Student: A phenylalanine sits near the very end of this target, the BLUF domain-containing protein from Sphingomonas, and a 68-residue minibinder lays a beta sheet over it.

The target is: MIRFDGVVMSLMSLLYISSSTMTVEDAPYEVARIAAASRAHNPTVDITGALLFTGTHFAQILEGEEEAVDALLAKLHADPRHRDLQVVQRGPIAMRRCAGWNMAYSGSSTGVASYVMRVLDAADDEARAKAAKALANLMVEFVG

The starting binder is: SDEEALEIALRAAAERGIEGAEVRRFRFRDPDTGRIVRVYLLRFEGRVYAVIYPEGEEPEVVELHRPR

The predicted pose of the binder on its target:
């Protein structure tokens, strides 16, 4: 956190999971369009992060100023290509974990999908937080 | 050992035809399970693959969406 002229500059990180509404046939095309749009837009508002798609679910890390992240999150809530968006981790961070915004993974690996499902199937808040941290670590490594 | 894990991961990649790839190595502790997870990023023929190798489990080779 850097203070200048009484202005507090803070960096936030957010991880969400959502359910895809896309058919198997449409998903590769729509995911490519989402990735292209995000690569074009997110740098203009200084948002970094990672997107992961498992065939059934999206997970995304967003890092940036709180207002920019919240504005993007509002647009994501309105996007019909997914539903049931759940913010599973949110808070201030000292430094970005992602160098830019990138697609981390798009595929059908059951091992990768299990990281998402552990968060969704968690029995309580403590288990969910641990699972969310594991998922975030994997995503950061994938975009490295 | 880290050397044994790398050899196993590279063998798993080789079974998929991924040989001679440029390798970057990462590891982290999975806070859910407490296990060390090794991830090997392999750049091969313009594509990027990951070998995900949790301690005590079998490695899994996946293709990532973007090159490094």
């Amino acid at each position: 956190m850097i203070r200048f002229d009484g202005v507090v500059m803070s960096l936030m990180s957010l991880l969400y999971i959502s359910s895809s509404t896309m058919t198997v046939e449409d998903a590769p095309y729509e995911v490519a369009r989402i990735a292209a749009a995000s690569r074009a837009h997110n740098p203009t508002v200084d948002i970094t992060g990672a997107l992961l798609f498992t065939g059934t679910h999206f997970a995304q890390i967003l890092e940036g100023e709180e207002e920019a992240v919240d504005a993007l999150l509002a647009k994501l809530h309105a996007d019909p290509r997914h539903r049931d968006l759940q913010v599973v981790q949110r808070g201030p961070i000292a430094m970005r974990r992602c160098a830019g915004w990138n697609m981390a993974y798009s595929g059908s690996s059951t091992g990768v999908a299990s990281y998402v499902m552990r968060v969704l199937d968690a029995a309580d808040d403590e288990a969910r937080a641990k699972a969310a941290k594991a998922l975030a670590n994997l995503m950061v490594e994938f975009v490295g | 050992s880290d050397e044994e894990a790398l050899e196993i991961a590279l063998r798993a990649a080789a079974e998929r035809g991924i040989e001679g790839a440029e390798v970057r190595r990462f590891r982290f502790r999975d806070p859910d399970t407490g296990r060390i997870v090794r991830v090997y990023l392999l750049r091969f023929e313009g594509r990027v693959y990951a070998v995900i190798y949790p301690e005590g489990e079998e490695p899994e080779v996946v293709e990532l969406h973007r090159p490094r």

What surrounds that ring?

Tutor: The target's Phe142 lies in a helix beside Glu141, and the binder's Ala50, Ile52 and Leu64 rest against it. Nearby, the target offers Tyr115, Arg118 and a stretch from Met103 to Ser109. All structures and binding effects here are computed estimates that experiments would have to confirm. Each mutant is compared with the parent, the best design so far, and mutations always refer to the binder.

Student: What about F26M+R66L? Phe26, in the first strand, lies against the target's Glu141, and the loop residue Arg66 touches Val143 and hydrogen-bonds to its backbone.

Tutor: The predicted effect is neutral, so the parent stays. Met26 still meets Glu141, while Leu66 only grazes Asn102, Met103, Phe142 and Val143. That hydrogen bond seems dispensable in this pairing.

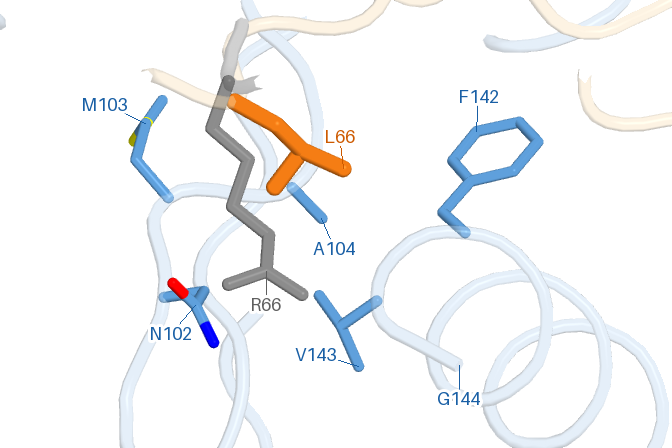
R66L near the target's Met103, Phe142 and Val143, with the old side chain gray, the new one orange and target residues blue. Only one of the repeated predictions is pictured each time, with dashes for its possible hydrogen bonds; only those that persist from model to model count as bonds in the text.

Student: And F26I+V37R? Phe26 leans on Glu141, and Val37, in the second strand, just brushes the target's Tyr115.

Tutor: The mutant is about as likely to bind, by the model, and is not kept. The pose shifts, with Ile26 still on Glu141. Arg37 hydrogen-bonds to Ser114 but approaches the target's Arg118, so repulsion may offset the new bond.

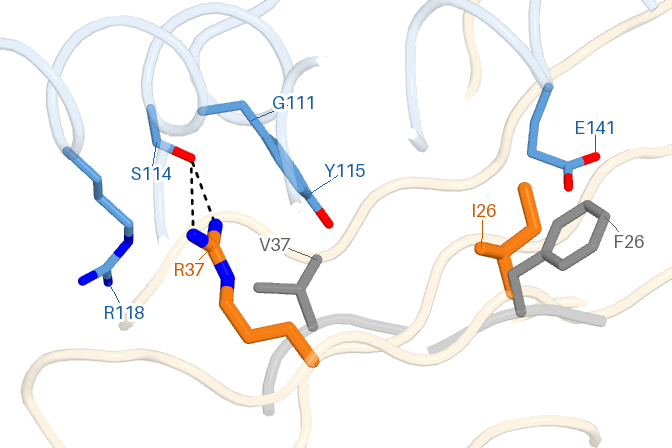
V37R and F26I with the target's Ser114, Tyr115, Arg118 and Glu141, the old binder overlaid on the new pose.

Student: How does D30W+E60Q fare? Asp30, in the first strand, forms a salt bridge with the target's Arg118. Glu60, in the fourth, hydrogen-bonds to Ser109 and the backbone of Gly111.

Tutor: It underperforms in silico, and no reliable binding arrangement emerges. Tryptophan cannot make the salt bridge, and glutamine accepts hydrogen bonds less strongly than glutamate. Either loss could be responsible.

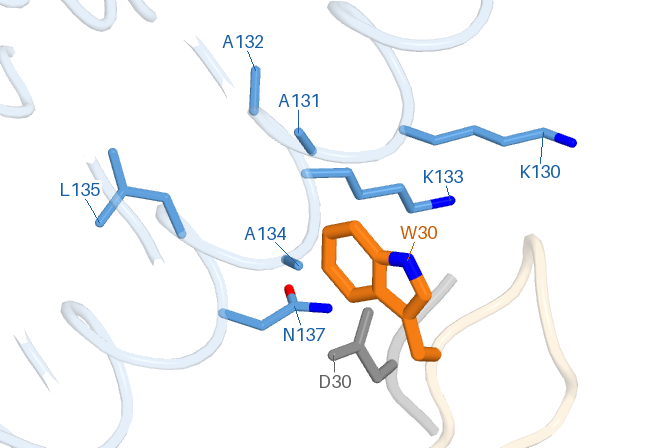
D30W overlaid on the parent's pose, near the target's Lys130, Ala131 and Ala134.

Student: What does P31A do? This loop proline rests on the target's Lys133 and Ala134.

Tutor: It is computed to be unfavorable, leaving the binder's placement uncertain. Proline restricts the backbone and offers a small nonpolar ring, so alanine may both loosen the loop and cover less of the helix.

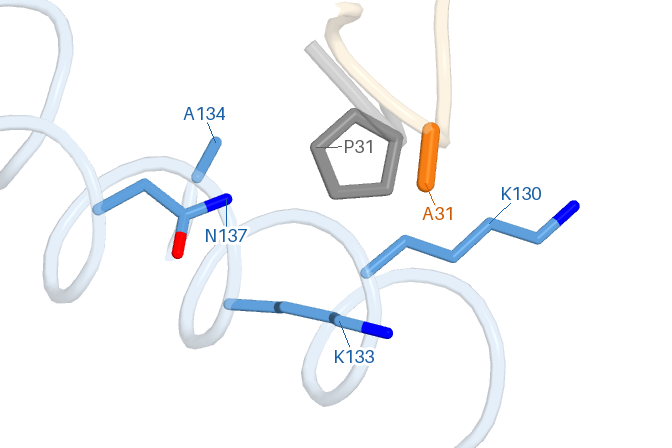
P31A overlaid on the parent's pose, beside the target's Lys133 and Ala134.

Student: Consider L41M+R68M. Leu41, in the second strand, hardly reaches the target's Glu141, and the terminal Arg68 has no lasting contact.

Tutor: This mutant outperforms in silico and becomes the parent. Met41 packs against Phe142, and Met68 against the target's Ala32. The pose moves, bringing the binder's Phe26 onto Leu138 and Phe142, and Phe28 onto Tyr115. Added nonpolar contact plausibly helps, though this pair cannot tell us which methionine matters.

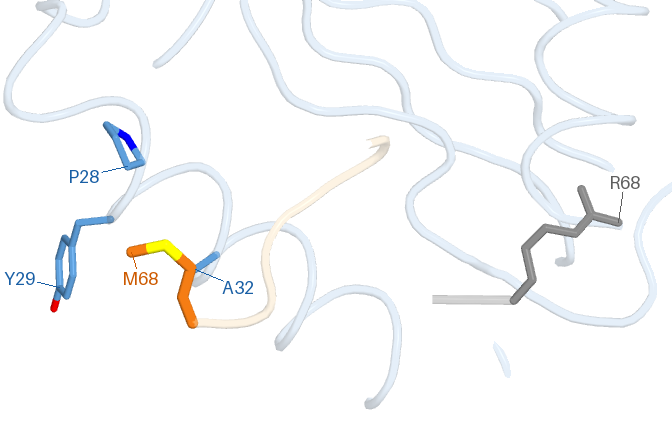
R68M near the target's Pro28, Tyr29 and Ala32, the old binder overlaid on the new pose.

Student: From that parent, what about R24Q+I52R? Arg24, in the first strand, has a salt bridge to the target's Glu141 and a hydrogen bond to its backbone. Ile52, in the third, skims Val112.

Tutor: The predicted effect is strongly negative, with no dependable pose. Glutamine gives up the charge pairing, and Arg52 brings a charge to a nonpolar spot. Both are plausible causes.

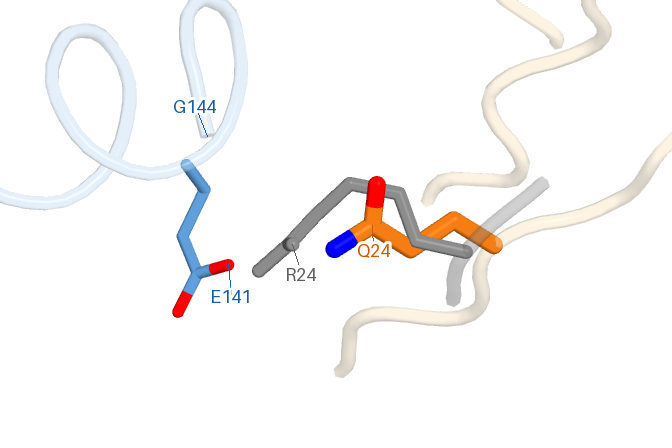
R24Q overlaid on the parent's pose, near the target's Glu141 and Gly144.

Student: And F28R+M41S? Phe28, in the first strand, lies on the target's Tyr115, and Met41 on Phe142.

Tutor: That mutant is far less likely to bind, by the model, which cannot place it with confidence. Two nonpolar partners of target rings turn polar at once, probably stripping away important packing.

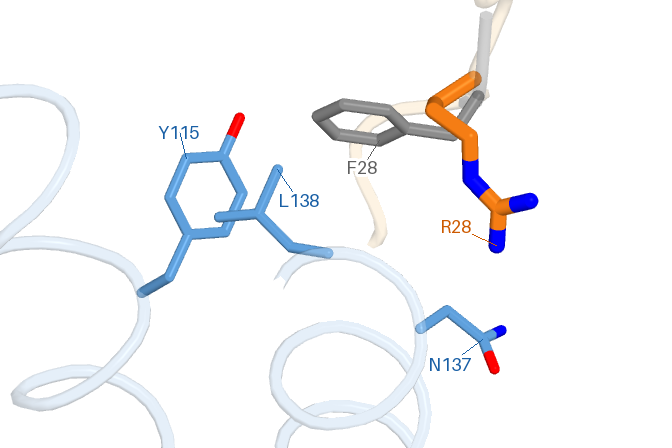
F28R overlaid on the parent's pose, with the target's Tyr115, Asn137 and Leu138.

Student: What happens with F28Y+D32Y? Phe28 touches Tyr115, and the binder's loop residue Asp32 lies against the target's Arg118 in a salt bridge.

Tutor: The pair is computed to be unfavorable. Tyr28 packs on Tyr115 and hydrogen-bonds to it, while Tyr32 packs on Arg118 and bonds to its backbone. But the salt bridge is gone, and in the shifted pose the binder's Leu64 loses a backbone hydrogen bond to Ser106 and His65 its packing on Met103. The new bonds may not repay those losses.

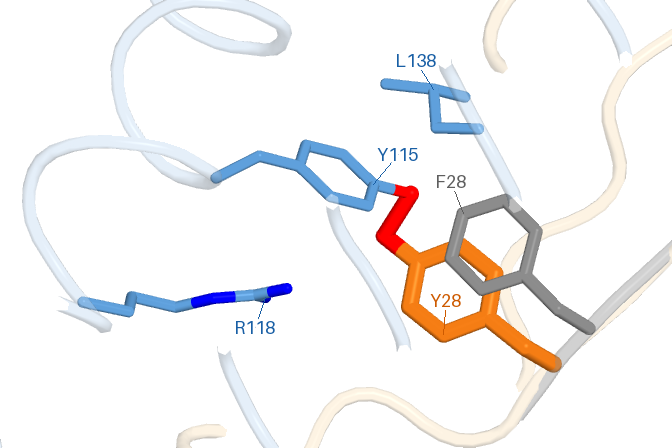
F28Y among the target's Tyr115, Arg118 and Leu138.

Student: How about E15A+M41L? Glu15, in the binder's helix, makes no persistent contact with the target, and Met41 sits on Phe142.

Tutor: It underperforms badly in silico, without a trustworthy pose. Since Glu15 has no partner to lose, suspicion falls on position 41, though the pair alone cannot settle it.

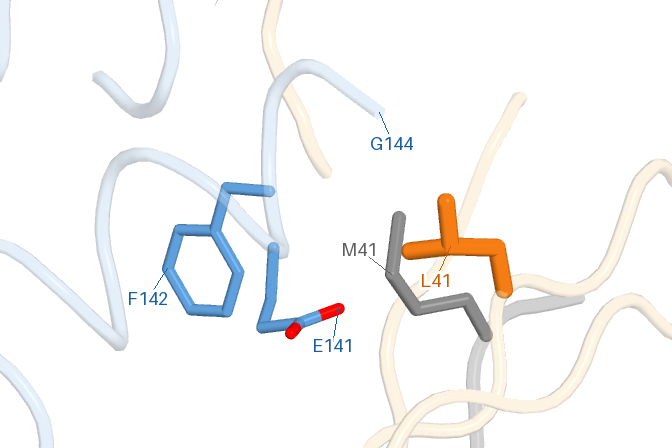
M41L near the target's Glu141, Phe142 and Gly144.

Student: Then what of M41L by itself, replacing only that methionine on Phe142?

Tutor: The predicted effect is again strongly negative and the pose unresolved, so this mutation suffices without E15A. Leucine is nonpolar too, but it branches. Methionine's longer, flexible chain probably reaches the ring more easily.

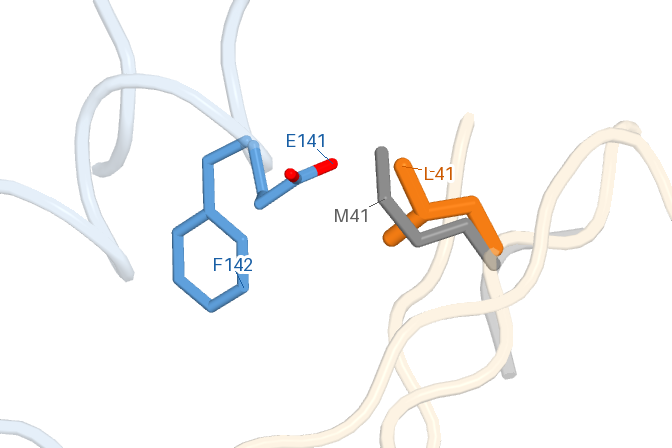
M41L beside the target's Glu141 and Phe142.

Student: What about P31A+H65E? Pro31 now rests on the target's Ala134. His65, in the binder's tail, packs on Met103 and hydrogen-bonds to its backbone.

Tutor: By the model, this mutant is much less likely to bind, and it finds no convincing position. P31A was already unfavorable in the starting design. Glutamate may also suit the nonpolar Met103 poorly, but its share is unknown.

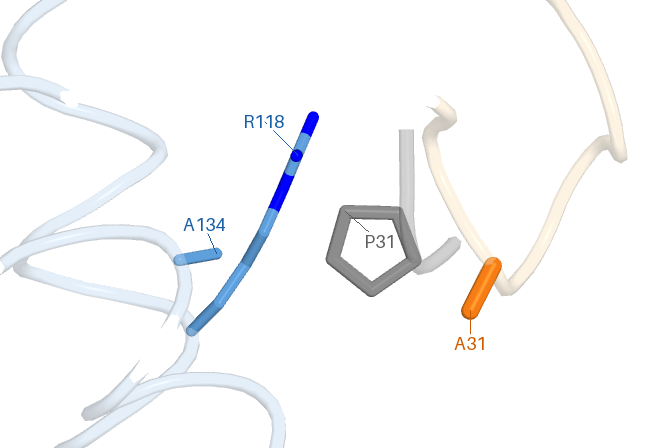
P31A overlaid on the parent's pose, with the target's Arg118 and Ala134.

Student: And V37E+A50G? Val37 grazes the target's Tyr115, and Ala50, in the third strand, grazes Phe142.

Tutor: They are computed to be highly unfavorable. Glu37 packs on Tyr115 and hydrogen-bonds to it, but Gly50 holds no contact. The binder shifts, Phe26 leaving Leu138 and Phe142 as Ile52 moves onto Gly111 and Val112. Glycine may weaken the strand, and losing valine may also unsettle the sheet.

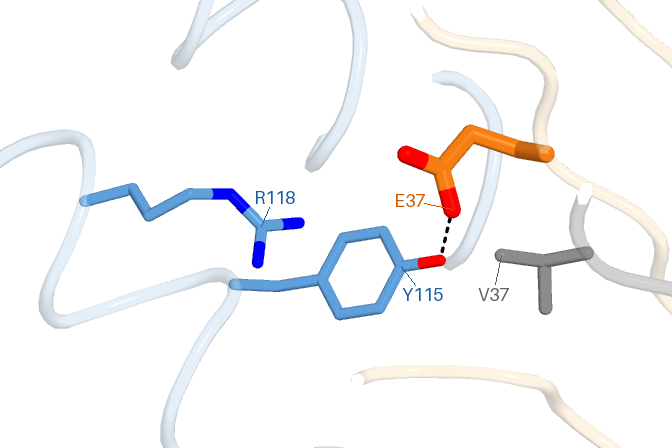
V37E with the target's Tyr115 and Arg118.

Student: How does D32F+H65M do? Asp32 has its salt bridge and packing with Arg118, and His65 its backbone bond and packing with Met103.

Tutor: The predicted effect is positive, and this is the new parent. The binder's Phe32 spreads across Arg118, Ala127, Lys130 and Ala131, while Met65 lies on Met103 and Ser106. Phe28 also trades Tyr115 for Asn137. Alanines and the carbon stems of arginine and lysine could make a good bed for a ring, though either mutation may supply the gain.

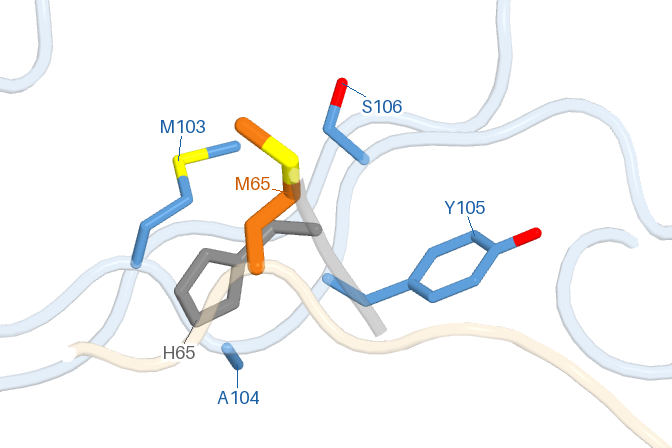
H65M along the target's Met103, Ala104, Tyr105 and Ser106.

Student: What about M68R, which restores the starting residue? In this parent, Met68 has no stable contact.

Tutor: It outperforms by a wide margin in silico and is carried forward. Arg68 sits near the target's Arg39, a like charge, so its own contacts do not explain the result. Elsewhere, the binder's Val62 and Leu64 settle onto Ser106 and Phe28 onto Ala134, while Met65 leaves Met103.

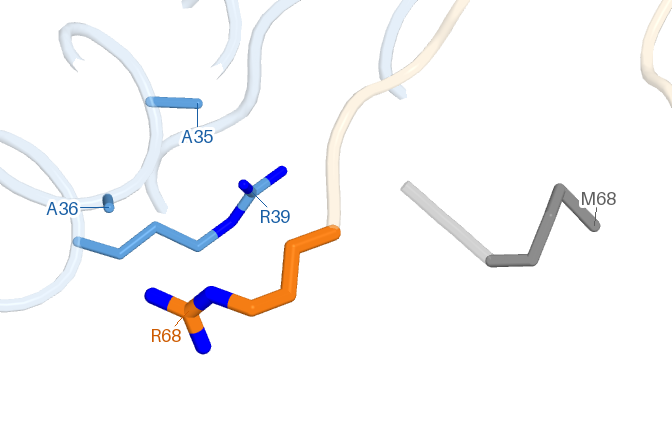
M68R near the target's Ala35, Ala36 and Arg39, the old binder overlaid on the new pose.

Student: And F32Y? The binder's Phe32 covers Arg118, Ala127, Lys130 and Ala131.

Tutor: The mutant is far less likely to bind, by the model. Tyr32 touches the same residues, but the distant Val62 exchanges Ser106, Ser109 and Val112 for Tyr105. The added hydroxyl may be awkward to accommodate, which would fit the earlier Tyr32 mutant, though the local contacts show no clear cause.

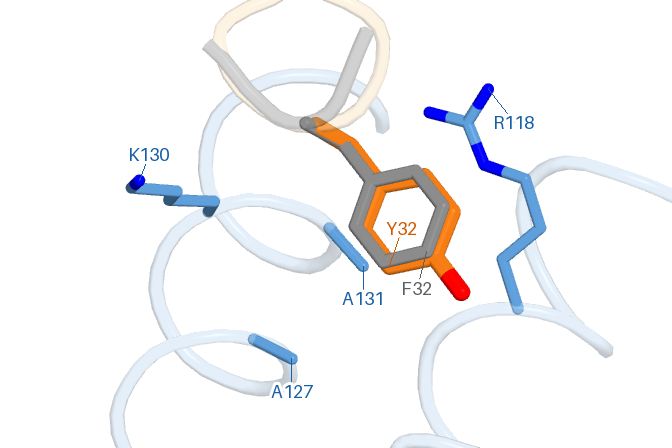
F32Y among the target's Arg118, Ala127, Lys130 and Ala131.

Student: What does V37A do? Val37 still only brushes the target's Tyr115.

Tutor: It is computed to be very unfavorable. Ala37 skims Tyr115 and Arg118, and the pose shifts, with Phe28 leaving Asn137, Pro31 leaving Lys133 and Phe32 leaving Lys130. Valine may brace the sheet beside that loop. Arginine was tolerated here alongside F26I, so branching does not appear essential.

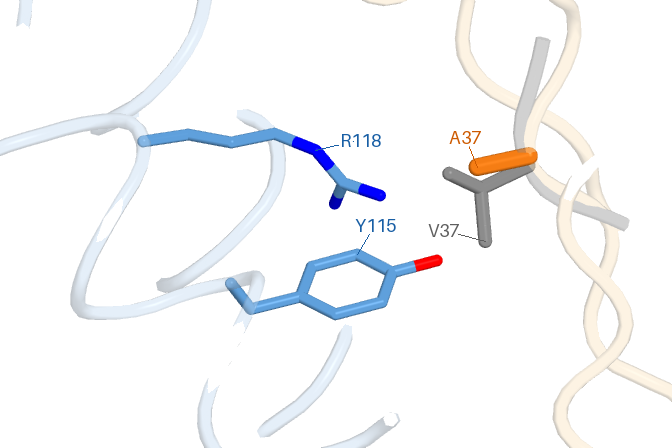
V37A near the target's Tyr115 and Arg118, the old binder overlaid on the new pose.

Student: Which design is best overall?

Tutor: The one carrying D32F+L41M+H65M, which far outperforms the start in silico and has a confidently predicted interface.

Its sequence is: SDEEALEIALRAAAERGIEGAEVRRFRFRDPFTGRIVRVYMLRFEGRVYAVIYPEGEEPEVVELMRPR

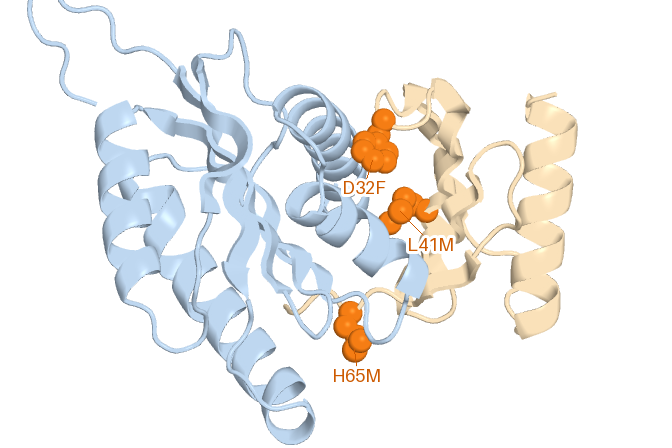
The final complex, with the target pale blue, the binder pale orange and side chains that differ from the start as orange spheres.

Student: So what does this target want from a binder?

Tutor: The predictions favor nonpolar cover for its Phe142, supplied by the binder's Met41, Ala50, Ile52 and Leu64, with methionine clearly preferred to leucine at 41. Along the target's last helix, they favor the binder's Phe28, a rigid Pro31 and phenylalanine at 32.

The best design also keeps Asp30 paired with the target's Arg118 and Glu60 bonded to Ser109 and Gly111, though these were only changed together. Its Val62 and Met65 follow the target's Tyr105 to Val112 stretch. Valine is favored at 37 over alanine, and arginine at 68 over methionine, despite their few contacts.

The predictions argue against alanine at 31 and tyrosine at 32. Less certainly, since they came in pairs, they discourage charges at 28, 52 and 65, serine at 41 and glycine at 50.